# A nanobody interface with a thioredoxin-like fold protein

A binder to this site on a thioredoxin-like fold domain-containing protein faces mixed chemistry. Methionines, a proline and branched aliphatic residues lie beside lysines, an aspartate, glutamines and loop backbone, so nonpolar surface must be covered without stranding polar groups. Every structure and binding outcome here comes from computation rather than experiment.

Target: MKKIEVLGTGCKKCTVTAEQITTIAKELGTDVEVTKVTDPQIIMQYQVMSTPAVAVNGKLAHSGGIPDRKKIEAILKA

Starting nanobody: QVQLQESGGGLVQAGGSLRLSCAASGRGFTILFMGWYRQAPGKERELVATITDDGRIIYADSVRGRFTIARDNAKNTVYLQMNSLNPEDTAVYYCNAFIHDLDDGDDEAYWGQGTQVTVSS

Predicted starting complex, target first:
């Protein structure tokens, strides 16, 4: 089971990102736990340059906007 | 767009003090977090002290009790009072701000250019 964190405060794009990751993981049969992280001090520990950002198992995998499907598939394969 | 301006660095003898300032300028944003990181030659950038908009403060263990962070929200300025400096504090000190952009709702990190702090024995 991959632990996916979607990073961002008050972020509509962050909600979209979390929904898209959940949907695509279901399509691919990947077992994931998706959590939104909104505390700016936690987000900055990942050294995020902009949100939405995505971390996989505690490591930053994406930063800067809603990831497209190709990026989400890459995140899920990591 | 946000710009960060650091000041207050320099050369100081061991046991001395310096006060760093960092002012954020621009419009259309809210500052969620401001802080100071540092990078000594050959080392990774490390956290020194941070303060959130609601007043939560974190210090690195190496500076706890010697450094004090404070924030002036009206001026969007953060200060780092550095006391009892030792040569191991020698580094480039970077101001950092994590902001919420009011136009697009995204959060963005900004970094200053860095200010050199040198502590001689």

Numbering runs sequentially along each chain and follows no antibody scheme. All mutations are in the binder, and each round modifies the working design, the best so far.

## The surface around the target's Met44

Round 1 introduces F33Y+A109L, in CDR1 and CDR3, into a starting design with no reliable placement on the target. The variant is predicted to be a far stronger binder and becomes the working design. Tyr33 rests against the target's Pro40, Gln41 and Met44, while Leu109 covers Met44, Val48, Met49 and Ser50. Added nonpolar contact probably helps, though neither mutation can be credited alone.

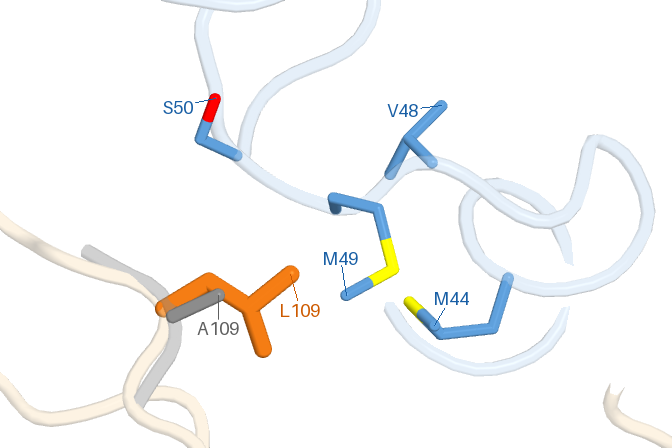
A109L beside target Met44, Val48, Met49 and Ser50, with the old binder overlaid on the new pose (old side chain gray, new orange, target blue). Dashes in these pictures mark polar contacts in a single prediction; the text goes by what most predictions agree on, which may be fewer bonds.

Round 2, F98L+L109F, changes that leucine and CDR3's Phe98, which touches the target's Thr9, Pro40, Ile43, Met44 and Thr51. The predicted result is far poorer binding. No credible pose remains, suggesting that shape matters as well as hydrophobicity.

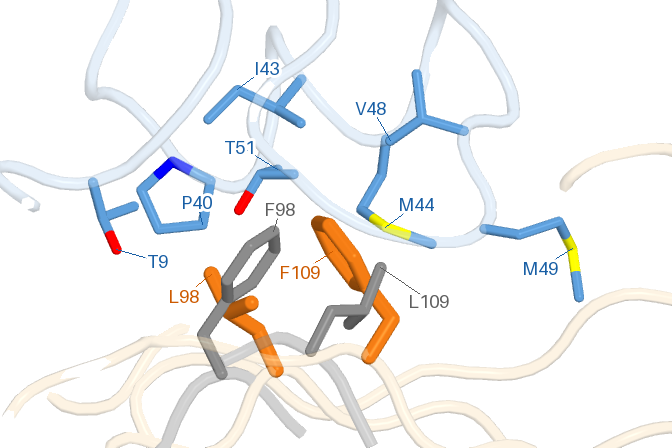
L109F and F98L with target Thr9, Pro40, Ile43, Met44, Val48, Met49 and Thr51.

Round 3, D106S, replaces a CDR3 aspartate that contacts the target's Cys11 and Lys12 and hydrogen-bonds to the Lys12 backbone. Computed affinity turns out much lower. Serine only grazes target Thr51, and the pose shifts, taking Tyr33 off Pro40 and Gln41. In this setting the aspartate appears to hold the binder in position.

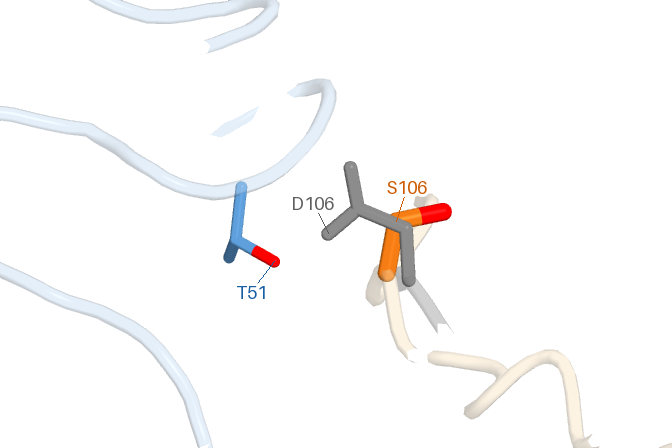
D106S near target Thr51, with the old binder overlaid on the new pose.

Round 4, Y33G+T52K+I57F+L109P, alters Tyr33 and Leu109, both against the target's Met44, and two CDR2 residues: Thr52 touches Gln41 and Ile57 skims it. The predicted effect is strongly detrimental. The binder loses its defined placement, plausibly because glycine removes a ring and proline removes a backbone hydrogen-bond donor.

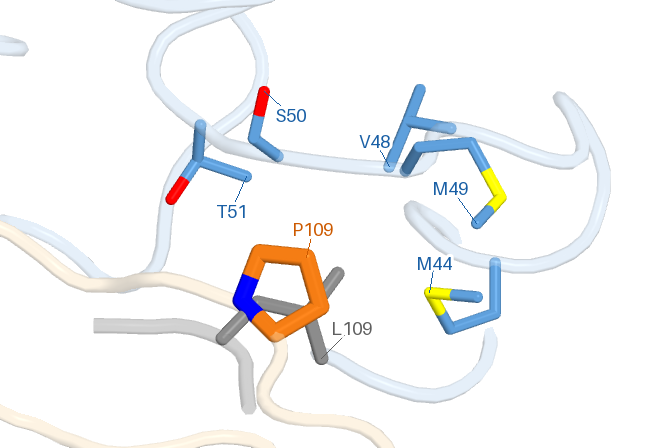
L109P overlaid on the earlier pose, with target Met44, Val48, Met49, Ser50 and Thr51.

## The target's Gln41 and neighbouring loops

Round 5, T50L+I58L, changes CDR2's Thr50, which hydrogen-bonds to the target's Gln41, and Ile58, which lies against it. According to the model, the pair likely diminishes binding greatly. In a shifted pose, Leu50 meets target Met44 and Leu58 brushes Met44 and Gln45. Leucine cannot replace the hydroxyl's hydrogen bond, which may contribute.

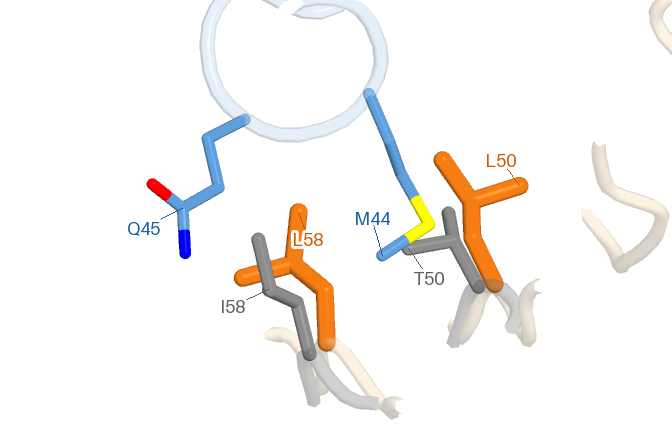
I58L and T50L near target Met44 and Gln45, with the old binder overlaid on the new pose.

Round 6, L32G+Y33R+T52V+I58Q, replaces CDR1's Leu32, which touches the target's Thr9, and three residues contacting Gln41. This variant is a far weaker predicted binder. The model cannot place it reliably, perhaps because too much nonpolar surface disappears at once.

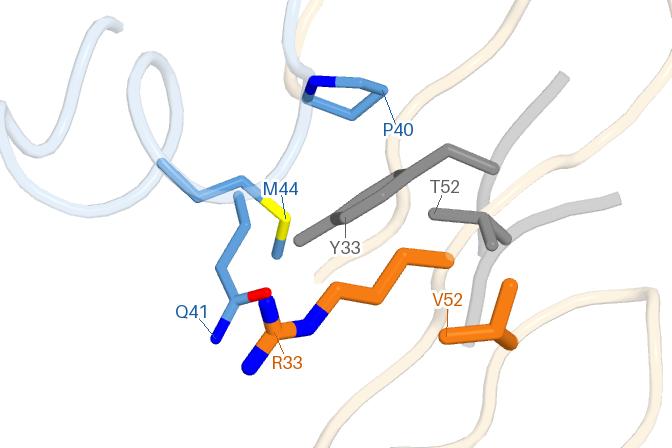
Y33R and T52V with target Pro40, Gln41 and Met44.

Round 7, L32I+D106K, revisits the binder's contacts with Thr9 and with Cys11 and Lys12. The modelled result is poorer binding. Ile32 reaches target Thr9 and Pro40, but Lys106 only skims Lys13 and Thr51 as the pose shifts. The backbone bond to Lys12 is again lost, and a positive charge probably suits this lysine-bearing region poorly.

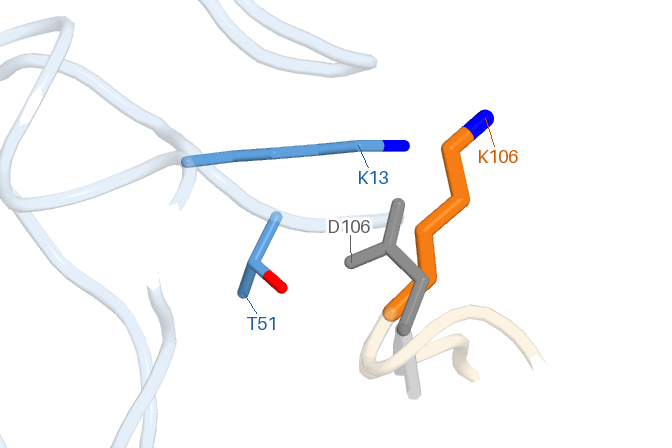
D106K near target Lys13 and Thr51, with the old binder overlaid on the new pose.

Round 8, Y33L+L109I, changes the Tyr33 and Leu109 side chains that share the target's Met44. Predicted affinity comes out lower. Both replacements keep the same partners, but the binder's Asp104 and Asp106 lose hydrogen bonds to Lys12. Small shape changes may therefore be felt across the interface.

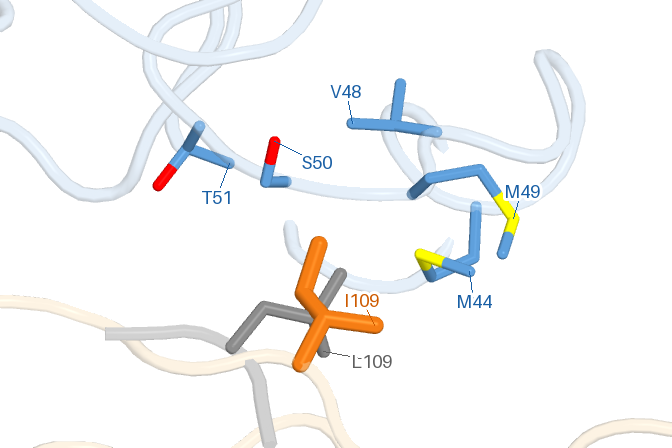
L109I with target Met44, Val48, Met49, Ser50 and Thr51.

Round 9, T50S+R56K+I57L+L109Q, alters Leu109 on its nonpolar patch and three CDR2 residues at the target's Gln41, of which Arg56 also forms a salt bridge with Asp39. The computed verdict is strongly detrimental. Ser50 of the binder keeps its hydrogen bond, and Lys56 keeps the salt bridge but loses the side-chain bond to Gln41. Gln109 bonds to the backbone of target Val48 and Met49, which apparently does not offset the losses.

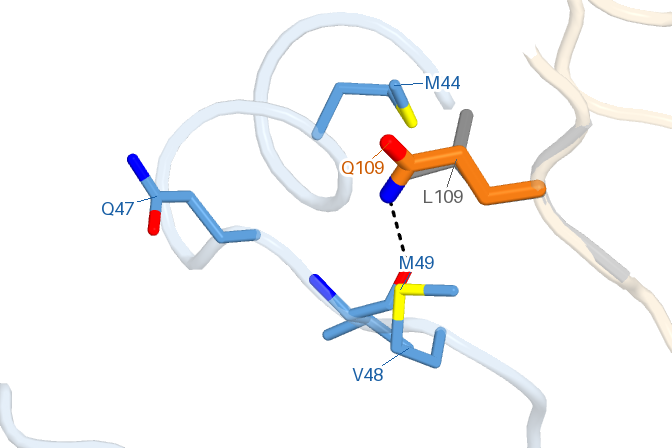
L109Q with target Met44, Gln47, Val48 and Met49, the old binder overlaid on the new pose.

## The target's Pro40, Asp39 and Lys13

Round 10 combines L32I+T52L+D106S+E108V. Beforehand, Leu32 touches the target's Thr9, Thr52 touches Gln41, Asp106 bonds to Lys12, and CDR3's Glu108 pairs with Lys13. The model indicates that the set likely enhances binding, and it becomes the working design. In a shifted pose, Ile32 and Leu52 both reach Pro40, while Ser106 and Val108 make only glancing contact. The binder's Asp104 takes over the Lys13 salt bridge, and Asp107 bonds to the Thr9 backbone. D106S, unfavorable alone, is tolerated here, possibly because the other mutations support the new pose.

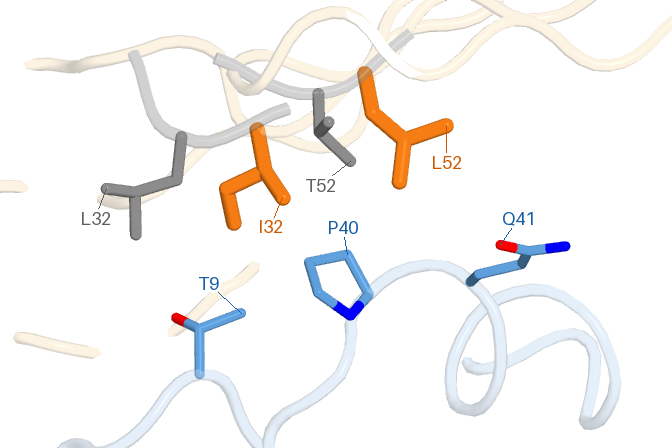
T52L and L32I with target Thr9, Pro40 and Gln41.

Round 11, R56Q+S106T, replaces Arg56, bonded to the target's Asp39 and Gln41, and Ser106, which grazes Thr51. The variant is expected to bind more weakly than the working design. Gln56 merely brushes Gln41, Thr106 leans on Lys13, and the binder's Asp104 loses its salt bridge. Losing both ion pairs is a plausible cause.

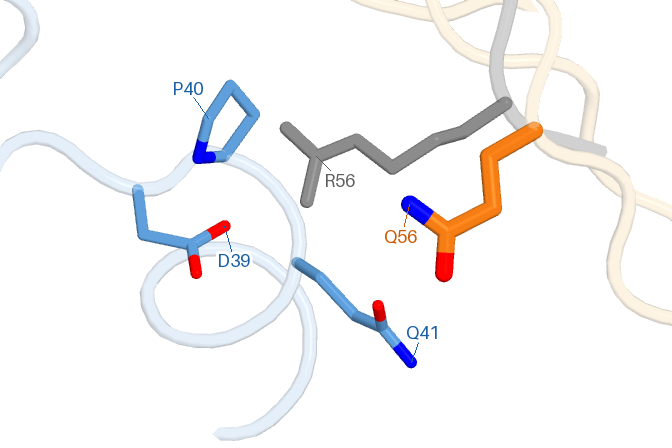
R56Q with target Asp39, Pro40 and Gln41.

Round 12, I32L+R56I+L102Y+V108T, changes Ile32 at the target's Thr9 and Pro40, Arg56 at Asp39 and Gln41, Val108 near Met49 and Ser50, and CDR3's Leu102, which has no steady partner. The prediction is much poorer binding. Leu32 keeps both contacts, Thr108 meets target Ser50, and Tyr102 stays unengaged. Ile56 touches Gln41 but cannot pair with Asp39, again implicating the lost charge.

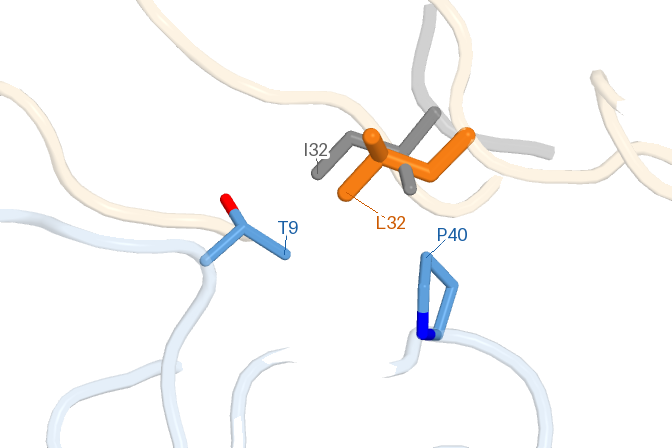
I32L with target Thr9 and Pro40.

## The target's Thr9–Lys13 segment, Thr51 and Met44

Round 13, Y33P+D107W, replaces Tyr33, now touching only the target's Met44, and CDR3's Asp107, which hydrogen-bonds to Thr9 and Thr51. Modelled affinity turns out far lower. No dependable pose is found; proline may distort CDR1, and tryptophan may be too bulky between the threonines.

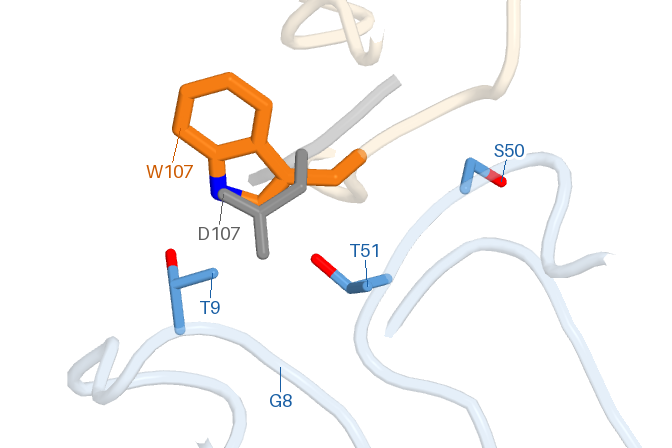
D107W overlaid on the earlier pose, with target Gly8, Thr9, Ser50 and Thr51.

Round 14, D107M, changes only that aspartate between the target's threonines. The mutation is predicted to be strongly detrimental. Met107 contacts Gly8, Thr9 and Thr51 and retains its main-chain bonds, but the side-chain hydrogen bonds vanish, as does the binder's Asp104 salt bridge. Filling the space seems no substitute for a carboxylate.

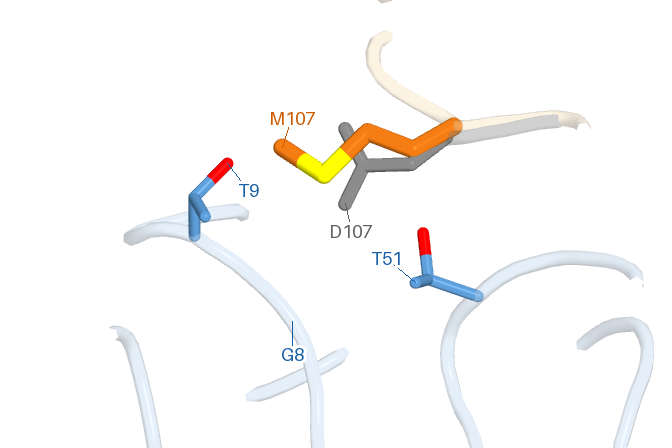
D107M with target Gly8, Thr9 and Thr51.

Round 15, Y33M+S106N, alters the ring on the target's Met44 and the serine near Thr51. By the model's account, it likely weakens binding greatly. Met33 still touches Met44, and Asn106 hydrogen-bonds to Lys13, which loses its salt bridge with the binder's Asp104. As in round 11, a larger residue 106 may compete for that lysine.

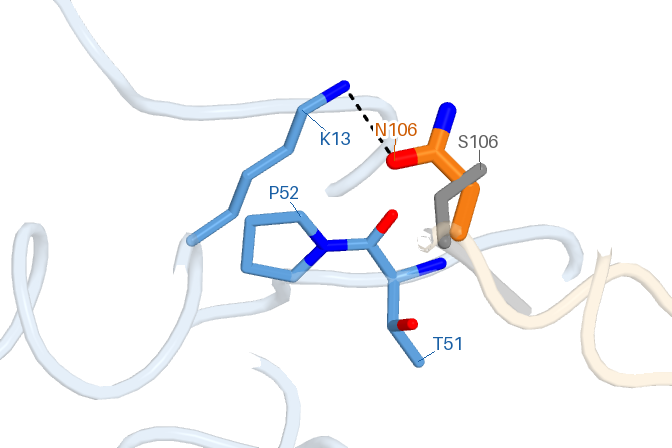
S106N with target Lys13, Thr51 and Pro52.

Round 16, Y33H+R56G+I58V+D104S, changes Tyr33 at the target's Met44, Ile58 at Gln41 and Met44, and the salt-bridge partners of Asp39 and Lys13. This variant is computed to be a far weaker binder. It has no reliable pose, consistent with removing both charged anchors together.

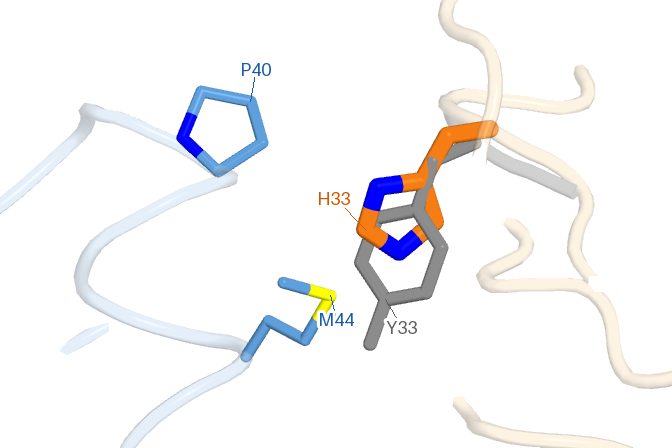
Y33H overlaid on the earlier pose, with target Pro40 and Met44.

Round 17, Y33L+L109R, replaces Tyr33 at the target's Met44 and Leu109, which touches Met49 and pairs with its backbone. The predicted outcome is poorer binding. Those contacts persist and Arg109 adds a bond to the Val48 backbone, but the binder's Leu52 leaves Pro40. The contacts do not clearly explain the decline.

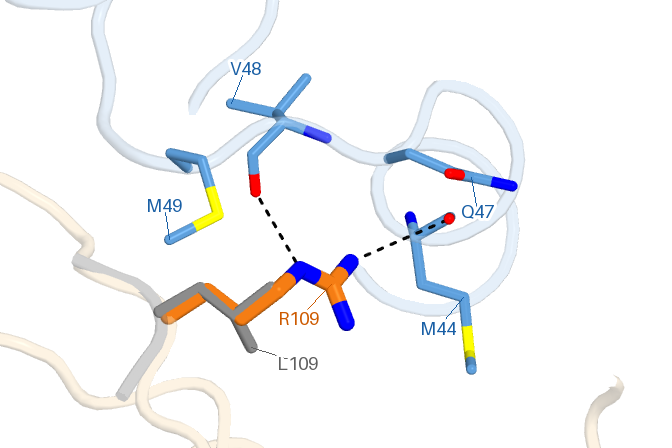
L109R with target Met44, Gln47, Val48 and Met49.

Round 18, G105D, gives a side chain to a CDR3 glycine that skims the target's Cys11. Predicted affinity turns out higher, and the variant becomes the working design. Asp105 sits against Cys11 and hydrogen-bonds to the Lys12 backbone. It appears to restore the interaction that Asp106 supplied in the earlier pose.

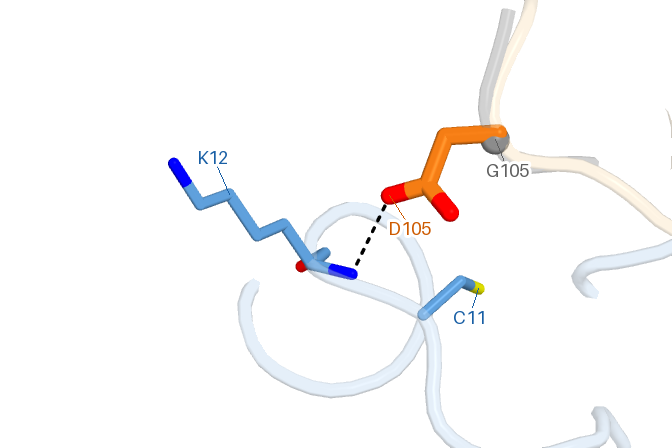
G105D with target Cys11 and Lys12.

Round 19, Y33G, removes the ring that lies against the target's Met44. The computed effect is strongly detrimental. Gly33 has no steady partner, Leu52 loses target Pro40, and Asp105 loses its bond to Lys12. The tyrosine probably braces the wider interface.

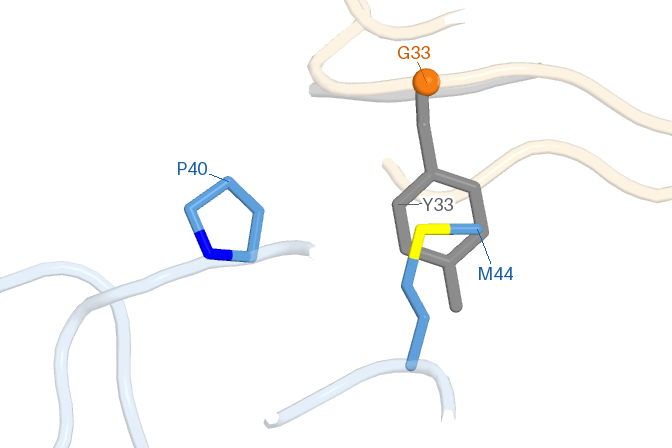
Y33G with target Pro40 and Met44.

## What this target wants

The best design is that of round 18, carrying L32I+F33Y+T52L+G105D+D106S+E108V+A109L. It has a confidently modelled interface and is predicted to bind far better than the start.

Final nanobody: QVQLQESGGGLVQAGGSLRLSCAASGRGFTIIYMGWYRQAPGKERELVATILDDGRIIYADSVRGRFTIARDNAKNTVYLQMNSLNPEDTAVYYCNAFIHDLDDDSDVLYWGQGTQVTVSS

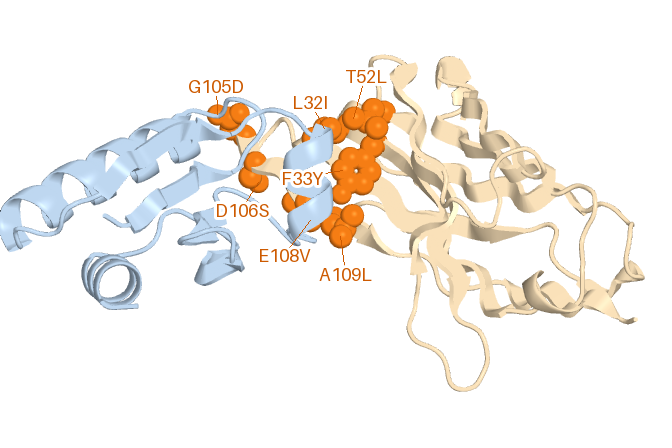
The final complex, with the target pale blue, the binder pale orange and side chains that differ from the start as orange spheres.

The predictions favor nonpolar contacts supported by precisely placed charges. On the binder, Tyr33 and Thr50 cover the target's Met44, Ile32 and Leu52 meet Pro40, Ile58 lies against Gln41, Phe98 against Ile43, and Leu109 against Val48 and Met49. Arg56 supplies a positive charge for target Asp39. Three CDR3 aspartates serve the polar side: Asp104 pairs with Lys13, Asp105 bonds to the Lys12 backbone, and Asp107 links Thr9 and Thr51. Single mutations support Tyr33, Asp105 and Asp107 directly, while the other preferences rest on combined changes or modelled contacts.

The predictions disfavor stripping the ring from position 33 or exchanging Asp107 for a hydrophobic residue. Less directly, they argue against neutralizing Arg56, replacing Leu109, or enlarging Ser106 where it could crowd the salt bridge to the target's Lys13.